# Reshaping a nanobody interface on a bacterial helix-turn-helix protein

An arginine stands out on the target, the second of two in a row on a helix, with several side chains of the starting nanobody gathered around it. The target is a bacterial HTH deoR-type domain-containing protein, and the sequence shown may be just one domain of it. None of these binders was made or assayed, so all structures and binding effects are computed predictions.

Target sequence: MDMTVWLEYFVEGLTAQLAEVRERGEQAIRRDMLVKEHMLSDRQARALAHILEHGSLTIKDFEGLCPDVNRRSLQRDLKTMVDLGLIVTEGETHQLCYRLAEGN

Starting nanobody: DVQLVESGGGLVQPGGSLRLSCAASGDISSFNEMGWYRQAPGKQRELVATINSKGNTDYADSVKGRFTISRDNAKNTVYLQMNSLRPEDTAVYYCNAAYYDDYDYDTDYWGQGTLVTVSS

The two are predicted to dock like this:
């Protein structure tokens, strides 16, 4: 068995795992910085965390995160985040969702 | 097919009270949420109070503790009790009723509005 080929395989696997750990850590720091910078509420921070993890958020997703909050209040929370330039709407008809704005 | 008619607006002195009514032409128990919005001159329309089908209520911070939303399903009517009124509460007040969609394409119905003026 060629020890050089085995070592290269091992290092590649370790490198991929370390990259994933670093990426998750950078995401958590990024989330916390954005929450602090924009003074987001707890509900808005939950919305942001969902967007960072899943790529997008629908109003139904947000209702799932905050089940005792009226939809109109959640819509206002999201409108505030859009007005801040933190998130954008995507999709025009039956697929409206919210994504992180570019530059964040 | 749904019509909402507001009433109860008028002129009142600071510290006074008014009760707004919103009568619906249809069964209000079928809406996901109903609410009151207001628009002051030169400002955007803002949410004042909401009540959903479960009876949960929410209020704008500026009116919390002074305004109370309620509904009477038997009369197909939603109310806004406004106490301790201030000049900054002066606005046209609109009733809203909504059916929800999974993707924020809700269907909204609006009344024509009722003017509330709070002035000495």
């Amino acid at each position: 068995m060629d020890m050089t080929v085995w070592l290269e395989y091992f290092v590649e696997g370790l490198t991929a795992q370390l990259a994933e750990v670093r990426e998750r850590g950078e995401q958590a720091i990024r989330r916390d910085m954005l929450v602090k910078e924009h003074m987001l509420s707890d509900r808005q921070a939950r919305a942001l965390a969902h967007i960072l993890e899943h790529g997008s958020l629908t109003i139904k997703d947000f209702e799932g995160l905050c089940p005792d909050v009226n939809r109109r209040s959640l819509q206002r929370d999201l409108k505030t985040m859009v007005d801040l330039g933190l998130i954008v709407t995507e999709g025009e008809t039956h697929q409206l969702c919210y994504r992180l704005a570019e530059g964040n | 097919d749904v019509q909402l008619v507001e009433s109860g607006g008028g002129l009142v002195q600071p510290g006074g009270s008014l009760r707004l009514s919103c009568a619906a032409s249809g069964d209000i128990s079928s809406f996901n949420e109903m609410g009151w919005y207001r628009q002051a001159p030169g400002k955007q329309r803002e949410l004042v109070a909401t009540i959903n089908s479960k009876g949960n209520t929410d209020y704008a911070d500026s009116v919390k503790g002074r305004f109370t939303i309620s509904r009477d399903n038997a009369k197909n009517t939603v109310y806004l009790q406004m106490n301790s009124l201030r000049p900054e509460d002066t606005a046209v007040y609109y009733c809203n009723a909504a059916y929800y969609d999974d993707y924020d394409y809700d269907t909204d119905y609006w009344g024509q509005g009722t003017l509330v003026t709070v002035s000495s």

Numbering runs sequentially along each chain, without an antibody scheme. Every replacement was in the binder, and each step was compared with the baseline, the best design up to that point.

## The arginine pair and its surroundings

The first step was D106L, in CDR3. The binder's Asp106 formed salt bridges with the target's Arg71 and Arg72 and a hydrogen bond with its Gln75. The replacement was predicted to impair binding severely and was dropped. No reliable binding pose emerged, probably because leucine offers these polar partners neither charge nor hydrogen bonds.

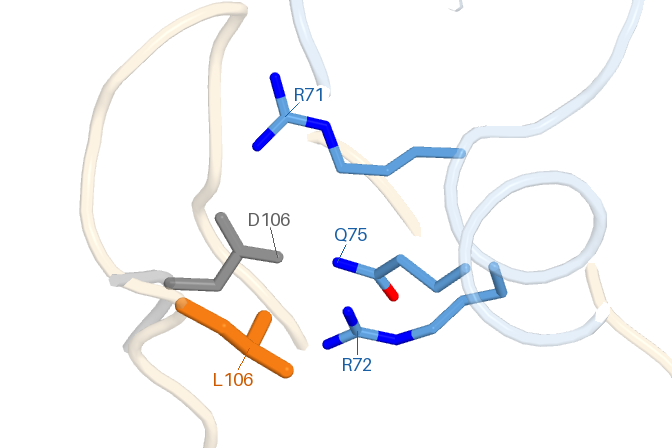
D106L overlaid on the baseline pose near Arg71, Arg72 and Gln75, with the old side chain gray, the new one orange and target residues blue. Only one of the repeated predictions is pictured each time, with dashes for its possible hydrogen bonds; the text counts only contacts that most of the models share.

Next came D58R+Y103G. Asp58, in CDR2, hydrogen-bonded to the target's Ser73, while Tyr103, in CDR3, lay against the target's Thr58, His94 and Gln95. The modelled interaction became much weaker, and the pair was discarded. The model could not place this binder with confidence. Adding positive charge near a basic helix or removing an aromatic ring could each be responsible.

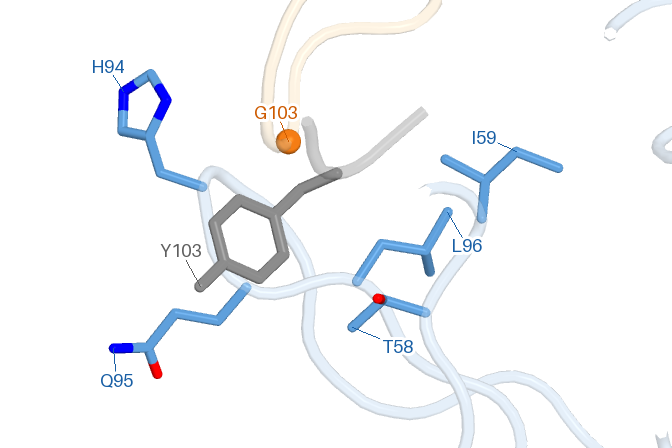
Y103G overlaid on the baseline pose, with target Thr58, His94 and Gln95.

T50S+N56W altered two CDR2 residues that hydrogen-bonded to the target's Asn70, Asn56 doing so through its backbone. Thr50 also rested on the target's Arg72. This variant was predicted to bind worse and was not kept. Its pose was uncertain; the lost threonine methyl and the bulky tryptophan are both plausible causes.

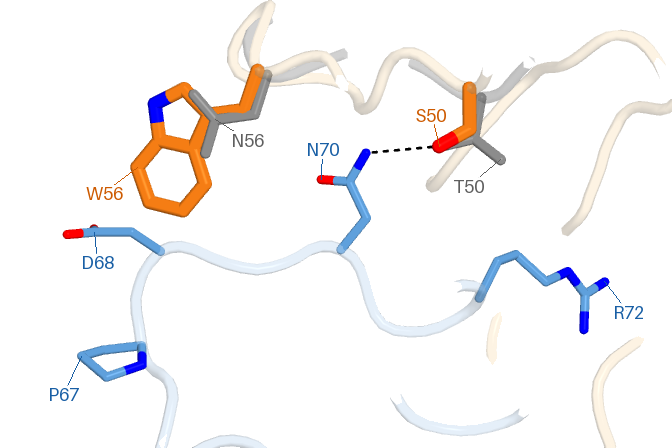
T50S+N56W near target Asp68, Asn70 and Arg72.

D106Q put a neutral, polar side chain in place of the aspartate that engaged the target's Arg71, Arg72 and Gln75. It was predicted to be damaging, so aspartate stayed. Gln106 kept the hydrogen bond to Gln75 but lost both salt bridges. Since it fared less badly than leucine, polarity seems to supply part of what this position needs, and charge a further part.

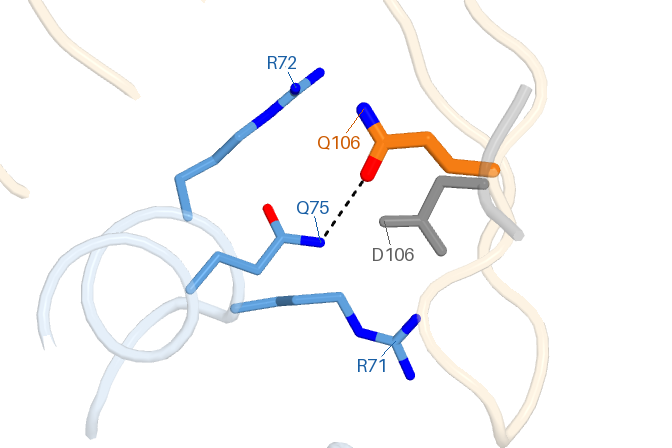
D106Q beside target Arg71, Arg72 and Gln75.

## CDR3 along the target surface

D104G removed a CDR3 side chain that touched the target's Ile59, Gln75 and Leu96 and hydrogen-bonded to its Gln75 and Tyr98. The replacement was predicted to improve binding and became part of the baseline.

Gly104 only grazed Ile59 and Leu96, but its neighbors gained hydrogen bonds. The backbone of Tyr103 bonded to the target's Gln95 and to the backbone of Leu96, and Tyr105 reached the backbone of the target's Gly91. In exchange, the binder lost the bonds from Glu33 to Asn70 and from Tyr37 to Arg72, along with Tyr105's contact with Thr93. Glycine probably let CDR3 settle against the target's loop, showing that a side chain with many contacts can still obstruct a better arrangement.

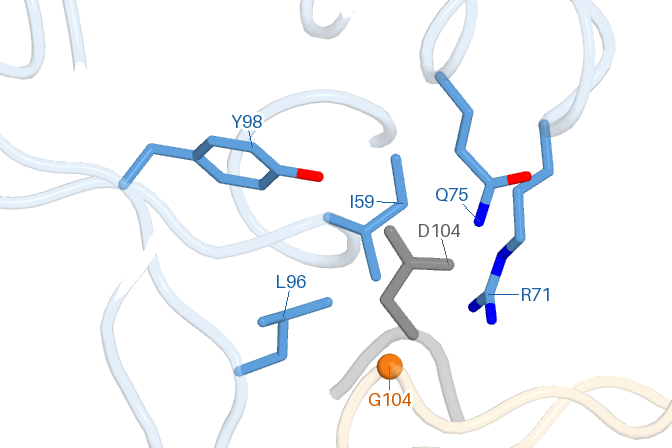
D104G among target Ile59, Gln75, Leu96 and Tyr98.

Y100Q+G104Y followed. In CDR3, Tyr100 leaned on the target's Arg71, and Gly104 lightly touched its Ile59 and Leu96. By the model, this variant was far less likely to bind, and it was set aside. It found no dependable pose. A ring at 104 may have crowded the loop, while the loss of the ring at 100 may have left Arg71 unsupported.

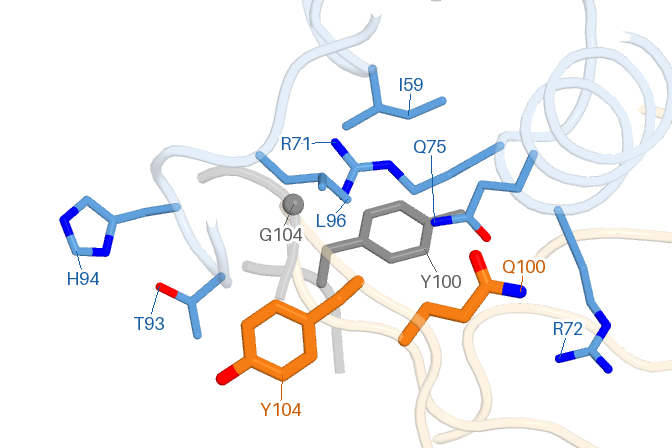
Y100Q+G104Y near target Ile59, Arg71 and Leu96.

Y100T changed only the tyrosine lying on the target's Arg71. Predicted binding became much worse, and the baseline stood. No convincing complex was obtained. An aromatic face can support an arginine through stacking and cation–π attraction, which a short, branched threonine cannot reproduce.

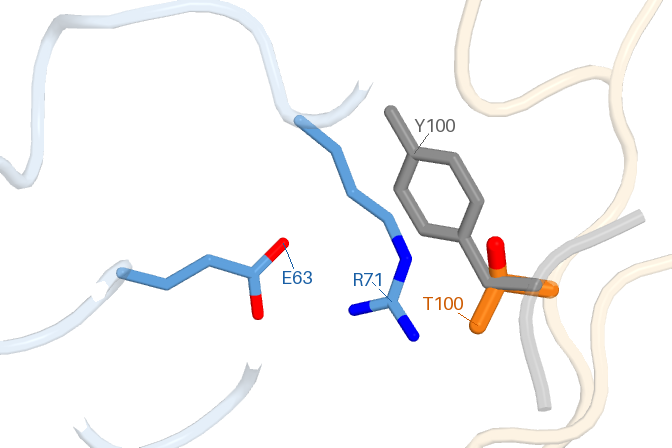
Y100T with target Glu63 and Arg71.

The next step, T50M+Y100N, replaced the threonine beside the target's Asn70 and the tyrosine against its Arg71. The pair was predicted to be highly damaging and was rejected. The binder's placement was again uncertain. Methionine lacks threonine's hydroxyl and asparagine lacks tyrosine's broad face, so either could have contributed.

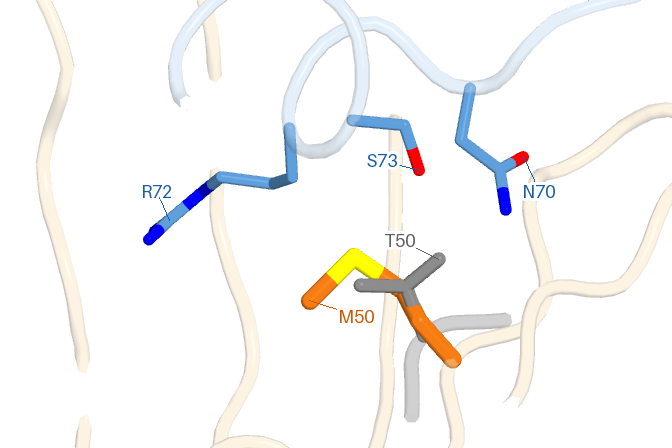
T50M near target Asn70, Arg72 and Ser73.

Y100D offered the target's Arg71 a negative charge in place of the tyrosine ring. The modelled interaction weakened sharply, so tyrosine remained. No trustworthy pose showed a new salt bridge. As with threonine, the likely problem was lost surface, for which an opposite charge apparently could not compensate.

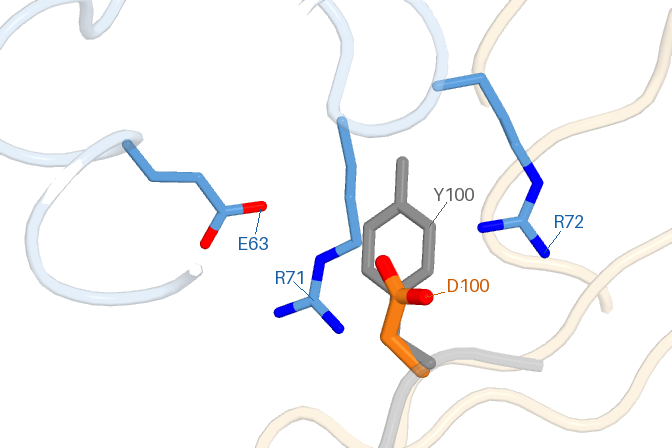
Y100D overlaid on the baseline pose, with target Glu63, Arg71 and Arg72.

## The target's loops and the edges of the site

Y105F removed the hydroxyl from a CDR3 tyrosine that hydrogen-bonded to the backbone of the target's Gly91 and contacted its Gln95 and Leu96. The replacement was predicted to be tolerated, with essentially no change, and was not adopted. Phe105 lost the hydrogen bond but spread along the target's loop from Glu92 to Leu96, and the binder's Asp58 gained packing against Ser73. Broader contact may have offset the missing bond.

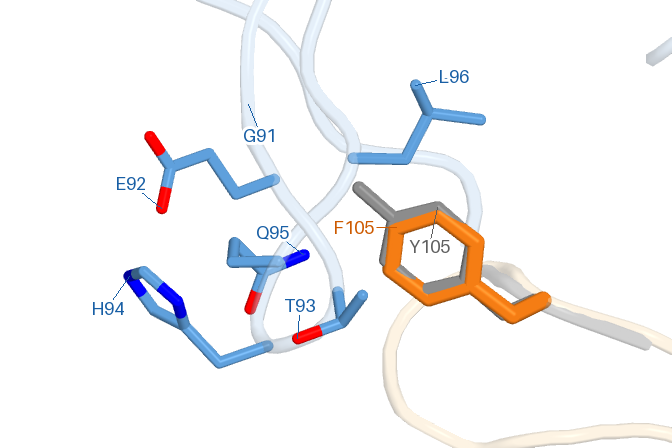
Y105F against the target loop from Gly91 to Leu96.

N52T+D108F changed two separate spots. Asn52, in CDR2, touched and hydrogen-bonded to the target's Asn70, and Asp108, in CDR3, made a salt bridge with its Arg72. The combination was predicted to impair binding and went no further. Both new residues still touched their partners, but the hydrogen bond and salt bridge were gone. Tyr105 regained contact with the target's Thr93, while Tyr103 lost its backbone bond to Gln95. Packing seemingly made a poor substitute for polar pairing, though the two replacements cannot be judged separately.

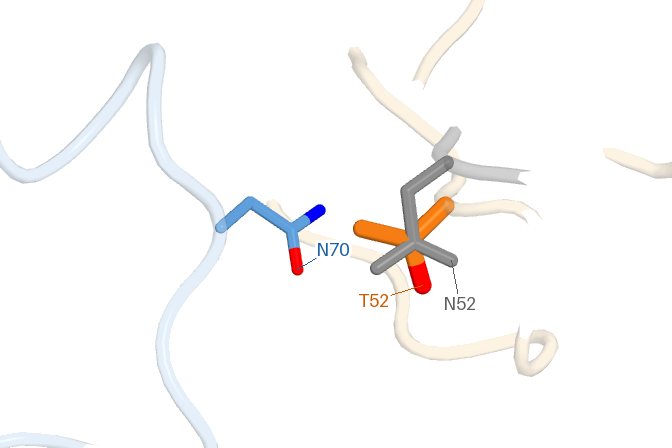
N52T beside target Asn70.

In K54S+Y105H, the CDR2 lysine had no persistent target contact, while Tyr105 bonded to the backbone of the target's Gly91 and touched its Gln95 and Leu96. This pair was predicted to be advantageous, and both replacements entered the baseline.

His105 hydrogen-bonded to the backbones of the target's Gly91, Glu92 and His94 and nestled against Glu92 and Leu96. Ser54 made no lasting contact, yet nearby Asn56 gained bonds to the target's Asn70 and the backbone of Asp68, and Asp58 gained one to the backbone of Asn70. The compact, polar histidine ring may suit the loop's exposed backbone, and removing a lysine may have eased repulsion from a basic site. Neither was tried alone.

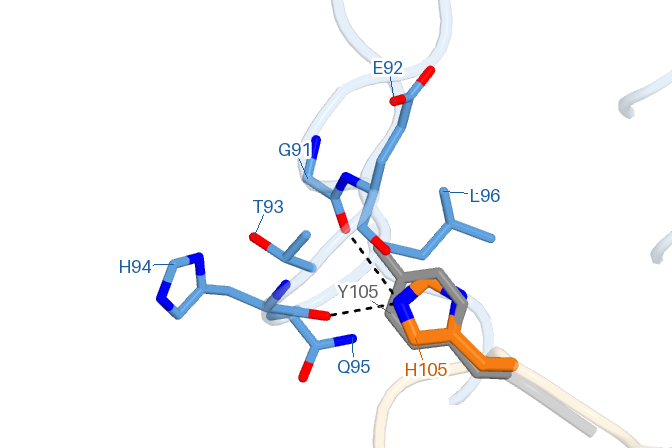
Y105H against target Gly91, Glu92, His94 and Leu96.

D58S+N96E came next. The binder's Asp58 now touched and hydrogen-bonded to both Asn70 and Ser73 of the target, while the binder's Asn96, at the base of CDR3, just brushed Arg72. The variant was predicted to bind far worse and was abandoned. It had no well-defined pose. Serine may have been too short to maintain the aspartate's bonds, or glutamate may have disturbed the base of the loop.

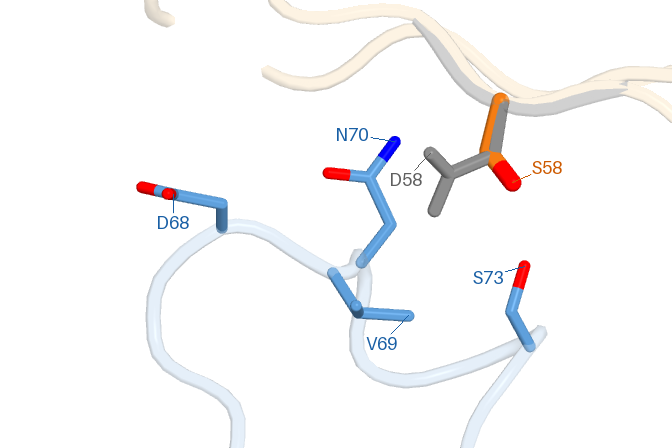
D58S overlaid on the baseline pose, with target Asp68, Asn70 and Ser73.

Y100Q+H105G exchanged the ring on the target's Arg71 and the ring bonded to its Gly91, Glu92 and His94. The modelled interaction got weaker, and the baseline was unchanged. Gln100 still lay on Arg71, perhaps because glutamine is longer than the other substitutes tried there. Gly105 merely skimmed the target's Thr93 and His94, and Tyr103 lost its backbone bonds to Gln95 and Leu96. New contacts from Tyr37 to Arg72, Asp102 to Lys60 and Tyr103 to His94 apparently did not make up for the loosened grip on the loop.

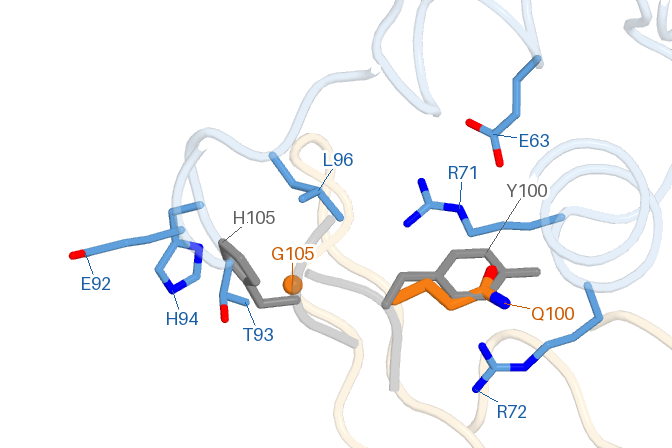
Y100Q+H105G with target Arg71, Glu92, Thr93, His94 and Leu96.

## The helix face and the adjoining CDR3 residues

G104D restored the original aspartate where glycine made only faint contact with the target's Ile59, Gln95 and Leu96. By the model, the variant was less likely to bind, and glycine was retained. Asp104 recovered its packing on Ile59 and Leu96 and its hydrogen bond to Gln75. However, Tyr103 lost its backbone bond to Gln95, and His105 lost contact with Leu96. This supports the idea that a side chain here interferes with its neighbors.

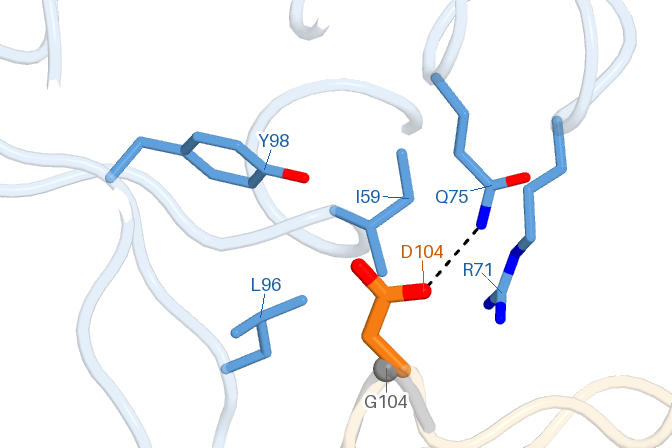
G104D among target Ile59, Gln75, Leu96 and Tyr98.

T50K+D106L replaced the threonine bonded to the target's Asn70 and the aspartate held by its Arg71, Arg72 and Gln75. The pair was predicted to impair binding greatly and was discarded. The binder adopted a different pose, with Leu106 against the target's Arg76 and Lys79 and Lys50 lacking a stable partner. Losing the salt bridges probably released the original arrangement, consistent with D106L alone, and the added positive charge may have contributed.

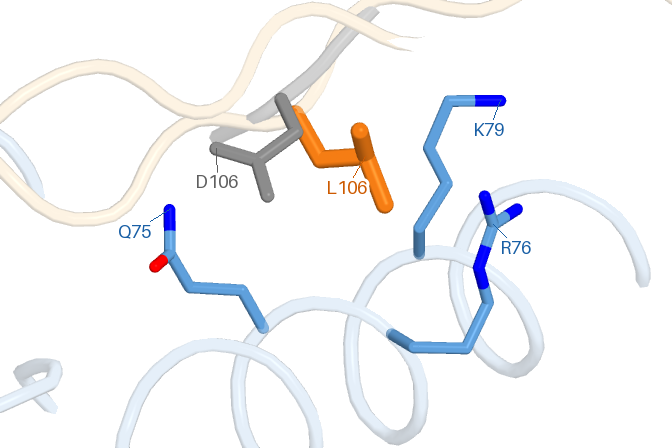
D106L with the baseline binder overlaid on the variant's pose, near target Gln75, Arg76 and Lys79.

Y100D+D106W rearranged the chemistry around the arginines, putting an acid where tyrosine covered the target's Arg71 and a ring where aspartate engaged Arg71, Arg72 and Gln75. It was predicted to be severely damaging and was not carried forward. No credible pose resulted. Together with the earlier single replacements, this suggests that the ring and the charge each belong at a particular position.

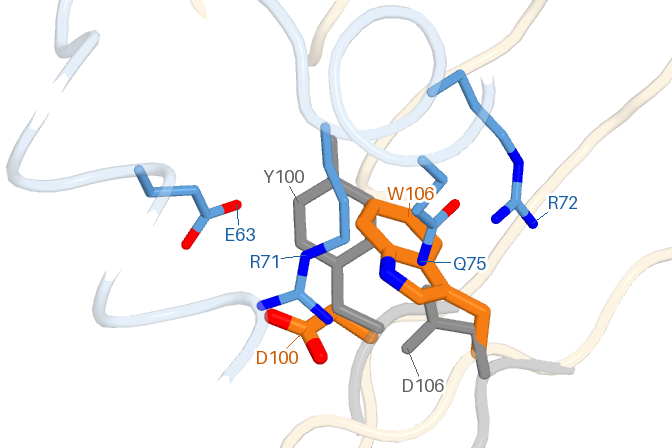
Y100D+D106W overlaid on the baseline pose, with target Arg71, Arg72 and Gln75.

D108K reversed the charge of the aspartate paired with the target's Arg72. The modelled interaction became far weaker, so Asp108 stayed. Lys108 sat close to Arg72, presumably turning attraction into repulsion. The effects reached along CDR3: Tyr103 gained contact with the target's His94 but lost its backbone bond to Gln95, and His105 lost its bond to Gly91 and its packing on Glu92.

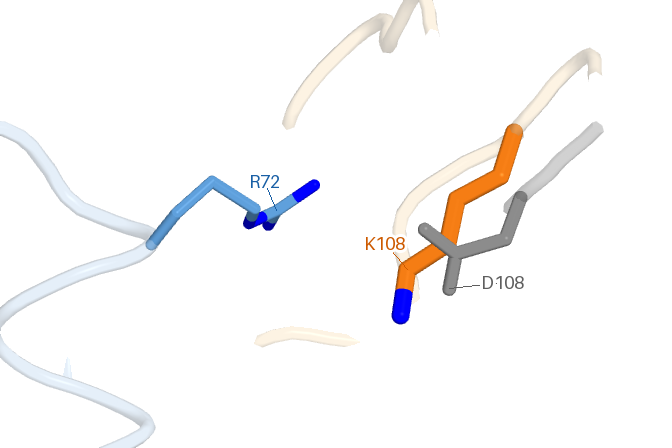
D108K beside target Arg72.

G104N placed an uncharged counterpart of aspartate at the glycine that grazed the target's Ile59, Gln95 and Leu96. It was predicted to bind worse and was not kept. Like aspartate, Asn104 contacted Ile59 and Leu96 and bonded to Gln75, and the same neighboring contacts disappeared, Tyr103 with Gln95 and His105 with Leu96. The difficulty therefore seems to lie in side-chain bulk or backbone freedom more than in charge.

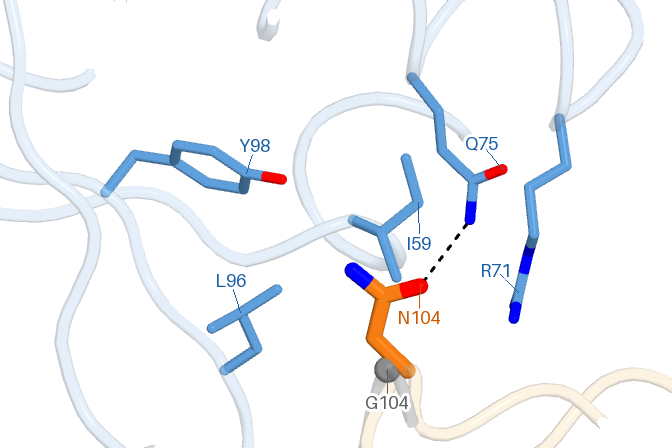
G104N among target Ile59, Gln75, Leu96 and Tyr98.

## The whole interface

The best design carried K54S+D104G+Y105H. It was predicted to bind far better than the starting nanobody, with moderate confidence in the modelled interface.

Final nanobody: DVQLVESGGGLVQPGGSLRLSCAASGDISSFNEMGWYRQAPGKQRELVATINSSGNTDYADSVKGRFTISRDNAKNTVYLQMNSLRPEDTAVYYCNAAYYDDYGHDTDYWGQGTLVTVSS

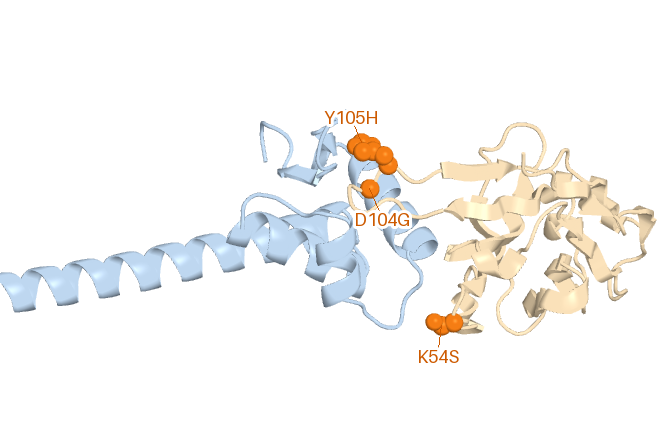
The final complex, with the target pale blue, the binder pale orange and the side chains that differ from the start as orange spheres.

The predictions favor a binder that meets the target's Arg71 and Arg72 with acids at 106 and 108 and a broad side chain at 100, where tyrosine did best. Against the target's loop from Gly91 to Leu96, they favor glycine at 104, which appears to let the Tyr103 backbone form hydrogen bonds, and a ring at 105. Histidine was preferred there, though only in company with Ser54. Around the target's Asn70 and Ser73, the model retained the polar set of Thr50, Asn52, Asn56 and Asp58, on evidence that came entirely from paired replacements.

The predictions argue against neutralizing Asp106, placing positive charge beside Arg72, shortening residue 100, or adding a side chain at 104 whose own contacts come at its neighbors' expense.